Interviewer: What stands out at this site on the Band 7 domain-containing protein from Paenibacillus?

Designer: A tryptophan in a target loop, just beyond a strand that pairs with the first strand of our 63-residue minibinder. The structures are models, so every binding effect is a prediction and nothing is measured.

Interviewer: Here is the target: MFKKITIQADQRGLLFHKGSYVKKLAPGTYHFVPWSQTTVVVLNIAKPFAVEGKDLQLFLQDEELMRELDVVRVQDHEYVLHYEDGQFVQLLKPGVYAYWNMLKQHTFLHADIRQPELPAEIDRSIVPKLAVHLQSCEIASYETGFLFYDHVLQPAEYRQADGRESDAVPPEGAGVP

And the starting binder: MDLLIIYELNGNYYLMMIDENGKTYIIKSSKKKMKKLFKKLKKAIKKGATPEEIEKIIKEVLK

This is the structural model for those sequences.
Amino acid sequence: MFKKITIQADQRGLLFHKGSYVKKLAPGTYHFVPWSQTTVVVLNIAKPFAVEGKDLQLFLQDEELMRELDVVRVQDHEYVLHYEDGQFVQLLKPGVYAYWNMLKQHTFLHADIRQPELPAEIDRSIVPKLAVHLQSCEIASYETGFLFYDHVLQPAEYRQADGRESDAVPPEGAGVP
Amino acid sequence: MDLLIIYELNGNYYLMMIDENGKTYIIKSSKKKMKKLFKKLKKAIKKGATPEEIEKIIKEVLK
Repeated sequence: MFKKITIQADQRGLLFHKGSYVKKLAPGTYHFVPWSQTTVVVLNIAKPFAVEGKDLQLFLQDEELMRELDVVRVQDHEYVLHYEDGQFVQLLKPGVYAYWNMLKQHTFLHADIRQPELPAEIDRSIVPKLAVHLQSCEIASYETGFLFYDHVLQPAEYRQADGRESDAVPPEGAGVP
Repeated sequence: MDLLIIYELNGNYYLMMIDENGKTYIIKSSKKKMKKLFKKLKKAIKKGATPEEIEKIIKEVLK
């Protein structure tokens, strides 16, 4: 007897055969033979793209899937402001993230954690939201890791840009501004 | 043949097969042929048809 799976309009399926990823399944009704060794992971396109226990890299070769995703990579020394339809939603810490692109327009503003000032592109109206997030952010256990944090919220302890020697701030991290 | 999937997308009808080497085949066909195929395969699977017998049915209906 065939096995039936229905994928709704607000969903996508990820087809696995014998534990290996095969392809994305668009909305529709699918009938599988009973002896198949398959799993279908059903995802809602209103939520971030994520598969429990699976690295995003497993899916990169599926061009049809990748056309429906916005993928953002956040480097170790950055944070990313994530906007949906022009509205700020969250800060993204280092990692790799993917978002379905069919319901909302996702935009990403990359900022260097090591910079004492916020990027100029940021609307001042969201600064209070950012200040709360940045104040709670901890990068390292010593002064260099939270100087940016204090600079946004307090009159600043200021970090030397050239990074070699300073009297009142930690010397560099060489690449640290 | 390790996997067989029959489905409809946007009014179009498809058969997807995966062989034992993991190679995927997708065949588009008419609604009439695919409904006929589905009925024949369903009957054959209930009777314990082998994968080879299933492939023969597919070839006959979709030729």

Does L41I, in the binder's first helix, hurt binding?

Designer: No, it is predicted to help. Both side chains rest against target F2, but elsewhere binder K42 gains target M1 and binder P51 gains W35, that tryptophan. The branched isoleucine may settle the helices differently. This mutant becomes the working design.

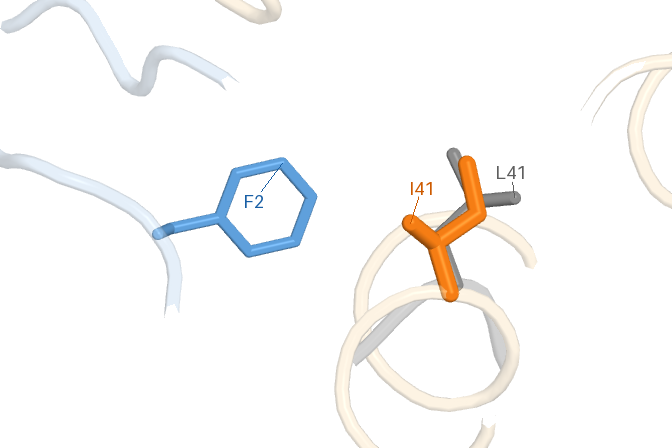
L41I beside target F2, with the old side chain gray, the new one orange and target residues blue. Each close-up shows one of several predicted models, with close polar atoms joined by dashes; the discussion ignores those that don't recur across predictions.

Interviewer: Does a mutant with F38M and I45L in the first helix and I54V in the second bind more tightly?

Designer: Yes, in the prediction. Position 38 keeps target H31 but loses F2, position 45 trades target F2 for M1 while keeping P34 and W35, and position 54 stays against W35. All remain hydrophobic, and none can be credited alone. The three carry forward.

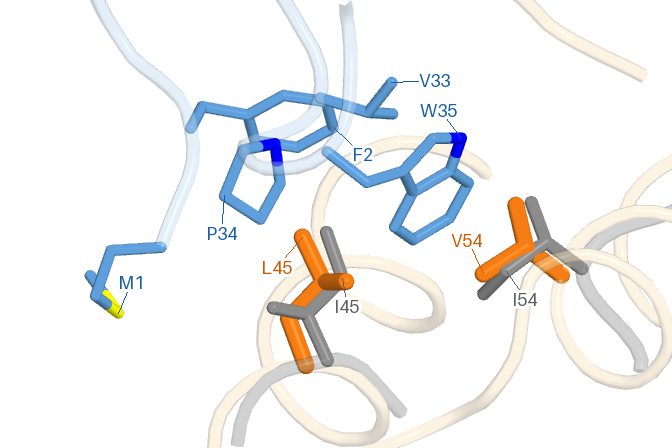
I45L and I54V with target M1, F2, V33, P34 and W35.

Interviewer: Is binding lower or higher after M1W, at the binder's tip?

Designer: Neither, as modelled. Either side chain only grazes target W35, so the larger ring finds little to cover. Methionine stays.

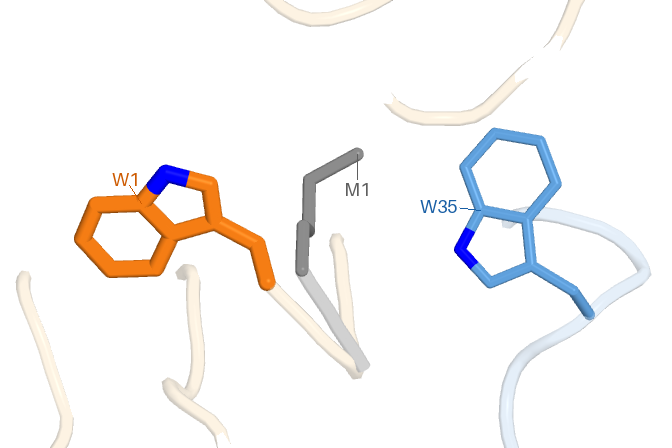
M1W near target W35.

Interviewer: Does K42R, in the first helix, hurt?

Designer: No, predicted binding is essentially unchanged. Arginine lies against target M1 and F2 as lysine does, presumably using a similar hydrocarbon stem. Lysine stays.

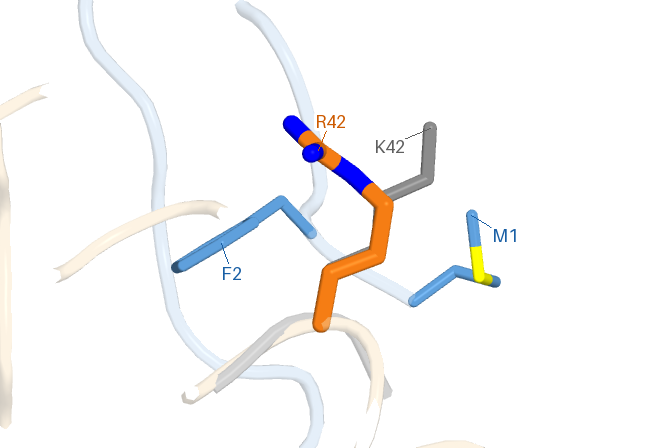
K42R with target M1 and F2.

Interviewer: Does I6V, in the first strand, tighten binding?

Designer: No, it is expected to bind just as tightly. Valine keeps the backbone hydrogen bond to target H31 but loses F2, which binder M38 picks up, perhaps compensating. Isoleucine stays.

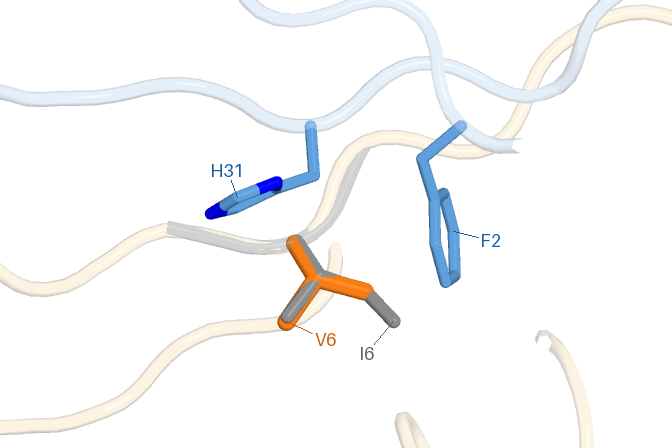
I6V with target F2 and H31.

Interviewer: Lower or higher after L9V, further along that strand?

Designer: Higher, the prediction says. Leucine only brushes target A26, P27 and Y30, whereas valine settles against A26, and binder E8 gains a backbone hydrogen bond to target T29. Valine favors strands, which may help extend the pairing. It joins the working design.

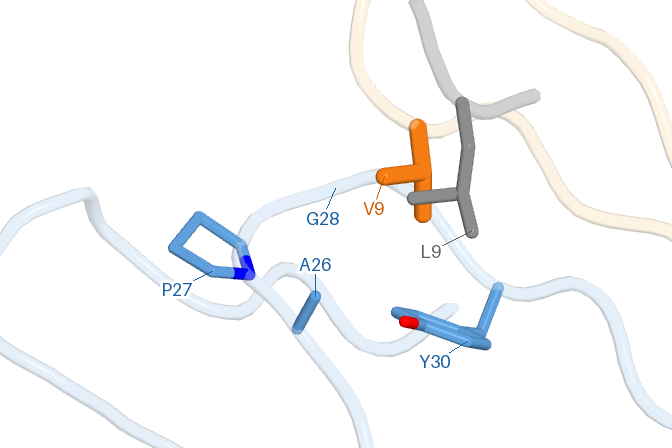
L9V with target A26, P27, G28 and Y30.

Interviewer: Does L4A, in the same strand, hurt?

Designer: No, computed binding is about the same. Alanine still touches target V33 and keeps the backbone hydrogen bond to it, so leucine's extra bulk seems to add little. Leucine stays.

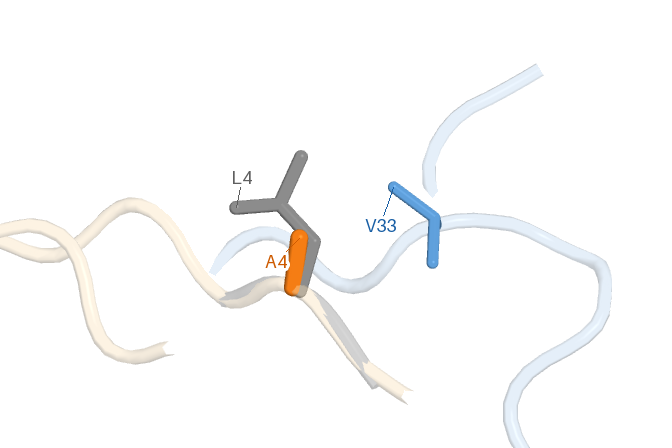
L4A beside target V33.

Interviewer: Does the neighboring I5V bind more tightly?

Designer: No, just as tightly in the model. Valine keeps target Y30 and F32 and exchanges L15 for H31, while binder I6 loses target F2. Either branched side chain seems to suit this aromatic patch. Isoleucine stays.

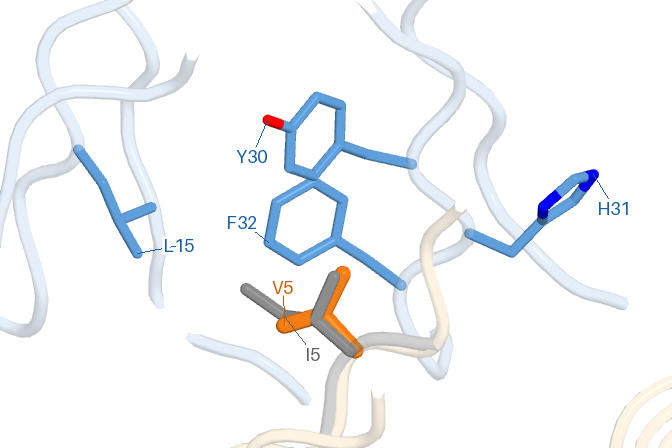
I5V with target L15, Y30, H31 and F32.

Interviewer: Lower or higher after L3D, near the start of that strand?

Designer: Predicted binding is higher. Leucine sits against target H17, S36 and T38, all polar. Aspartate keeps those contacts and adds hydrogen bonds to H17, S36 and the backbone of Q37, though binder I18 loses target V22. This spot probably suits aspartate better than a greasy side chain. The change is kept.

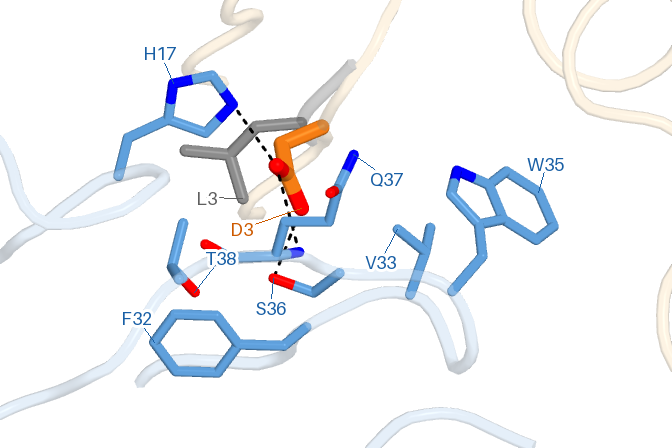
L3D with target residues including H17, S36, Q37 and T38.

Interviewer: Does P51I, in the second helix, hurt?

Designer: No, it is predicted to make little difference. Both residues offer a nonpolar surface to target W35. Proline stays.

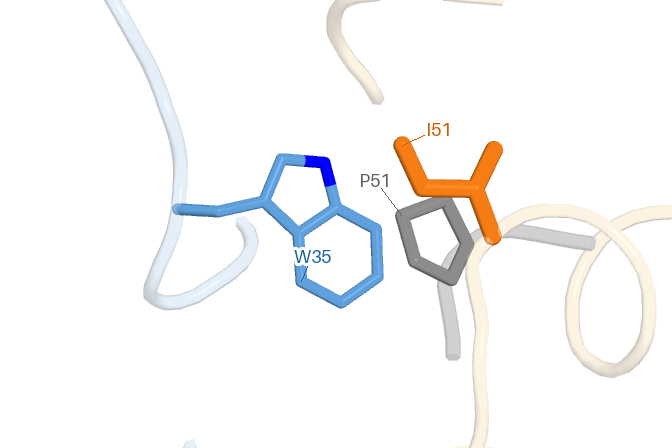
P51I beside target W35.

Interviewer: Does combining D3G, the second strand's M17I, and K42E tighten binding?

Designer: No, the modelled strength is about equal. Glycine gives up aspartate's hydrogen bonds and only skims target W35 and S36. Binder position 17 has no lasting target contact either way, and glutamate still meets target M1 and F2. Binder L45 loses target W35, but binder M1 gains it, and binder D2 forms a backbone hydrogen bond with target Q37. Those gains may offset the losses, so aspartate's bonds look replaceable. None of the changes is kept.

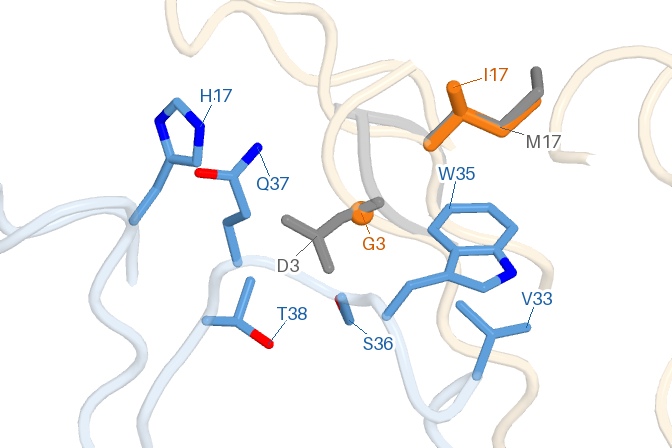
D3G and M17I, with target residues including H17, W35, S36 and Q37.

Interviewer: Lower or higher after M38F, restoring the first helix's phenylalanine?

Designer: Neither, by prediction. Both residues touch target F2 and H31 in this comparison. Binder T24 gains target V22 and binder L45 gains F2, to no net benefit. This hints that F38M was not what drove the earlier triple change. Methionine stays.

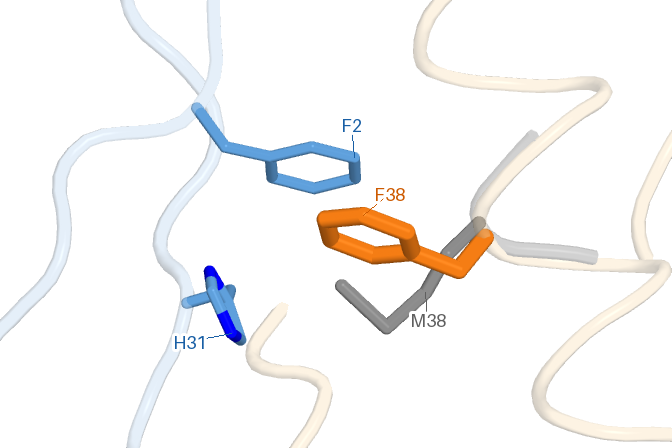
M38F with target F2 and H31.

Interviewer: Do V9A, L45F and the loop change T50I together hurt?

Designer: No, expected binding holds level. Valine's contacts around target A26 and P27 are only glancing in this comparison, and alanine's are similarly light. Phenylalanine keeps target P34 and W35 but loses M1. Position 50 loses its faint touch on W35, and binder P51 also leaves that ring. The individual effects can't be separated, and none carries forward.

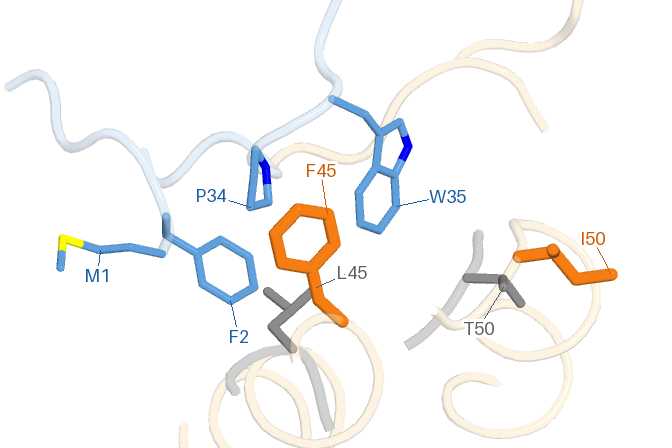
L45F and T50I with target M1, F2, P34 and W35.

Interviewer: Does V9P bind more tightly?

Designer: No, it is predicted to bind less tightly. Of valine's light contacts with target A26, P27, G28 and Y30, proline retains only P27. Since alanine is tolerated in the previous mutant, the likelier cause is proline's constrained backbone, which fits strands poorly. Valine stays.

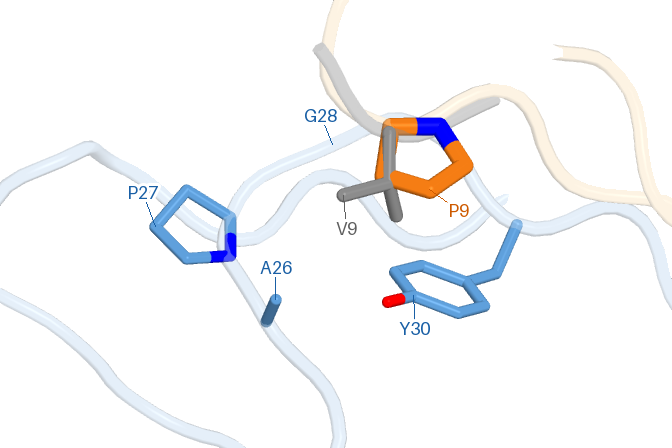
V9P with target A26, P27, G28 and Y30.

Interviewer: Lower or higher after G22N, in the third strand?

Designer: Essentially the same, as computed. Glycine hardly reaches target H17, while asparagine hydrogen-bonds to it. That bond may merely replace one to water. Glycine stays.

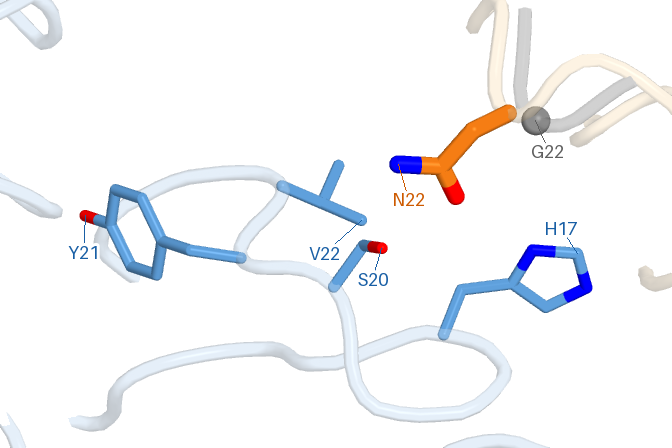
G22N with target H17, S20, Y21 and V22.

Interviewer: Does L4Y, back in the first strand, hurt?

Designer: No, the prediction is level. Tyrosine keeps both the contact and the backbone bond with target V33, though binder D3 no longer nestles against target H17. With alanine also tolerated, the backbone seems to matter most here. Leucine stays.

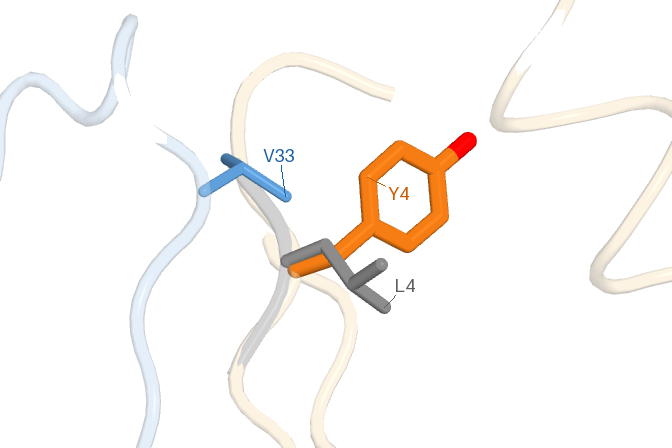
L4Y beside target V33.

Interviewer: Does Y7H, in that strand too, tighten binding?

Designer: No, predicted binding is weaker. Both rings lie against target Y30, so the contacts alone don't explain it. Histidine is smaller and more polar, and may make a poorer partner for that ring. Tyrosine stays.

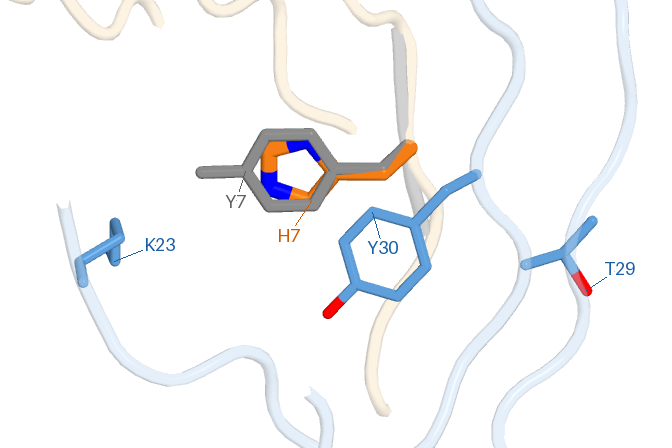
Y7H with target K23, T29 and Y30.

Interviewer: Lower or higher with D2R, I6L and Y7F together, all in the first strand?

Designer: Neither, in the model. Arginine loses aspartate's contact with target H17 and salt bridge to K18, but keeps the backbone hydrogen bond with W35. Leucine preserves the links to target F2 and H31, and phenylalanine stays against Y30. Elsewhere, binder T24 gains target V22, and binder I26 replaces M16 against target K23. Effects could cancel, but tyrosine's hydroxyl may be dispensable. The working design stands.

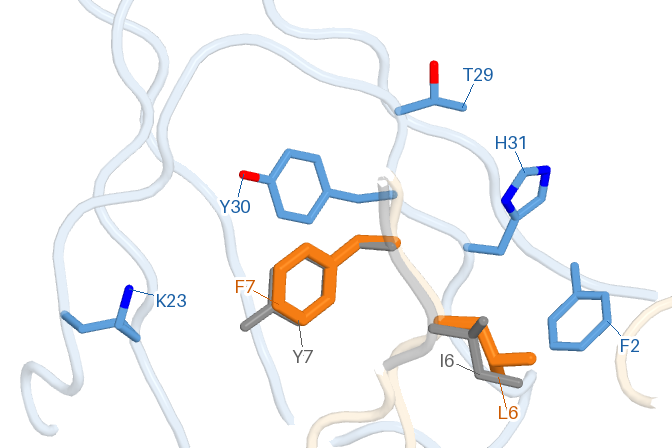
I6L and Y7F with target F2, K23, T29, Y30 and H31.

Interviewer: Which design is best overall?

Designer: The one carrying L3D, L9V, F38M, L41I, I45L and I54V. It is predicted to bind far better than the start, with a confidently modelled interface.

Its sequence is: MDDLIIYEVNGNYYLMMIDENGKTYIIKSSKKKMKKLMKKIKKALKKGATPEEVEKIIKEVLK

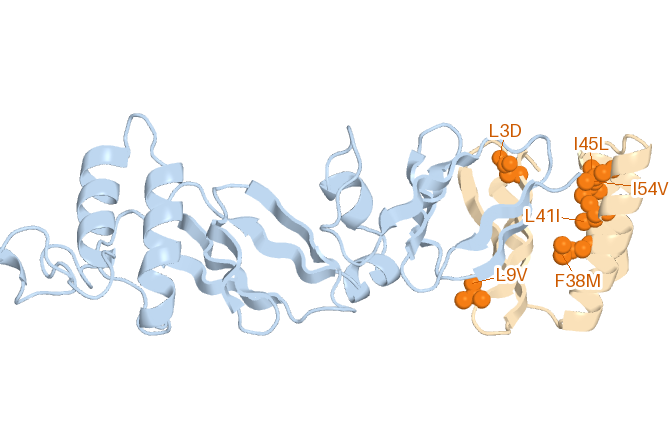
The whole final complex, with the target pale blue, the binder pale orange and side chains that differ from the start as orange spheres.

Interviewer: What does this target want from a binder?

Designer: The predictions favor a paired strand, with the backbone of binder positions 4, 6 and 8 bonded to target V33, H31 and T29. Position 4 accepts small or large side chains. Positions 5 and 6 suit aliphatic ones against target Y30, F32 and F2, position 7 a large aromatic ring against Y30, and position 9 valine. Aspartate is favored over leucine at position 3, facing target H17, S36 and Q37, while the neighboring salt bridge to K18 may be optional.

Beside the strand, they favor nonpolar surface from binder positions 38, 41, 42 and 45 around target M1 and F2, and from 45, 51 and 54 around W35. They argue against proline at binder position 9 and histidine at 7, and show no reward for simply adding bulk or a hydrogen bond at the rim.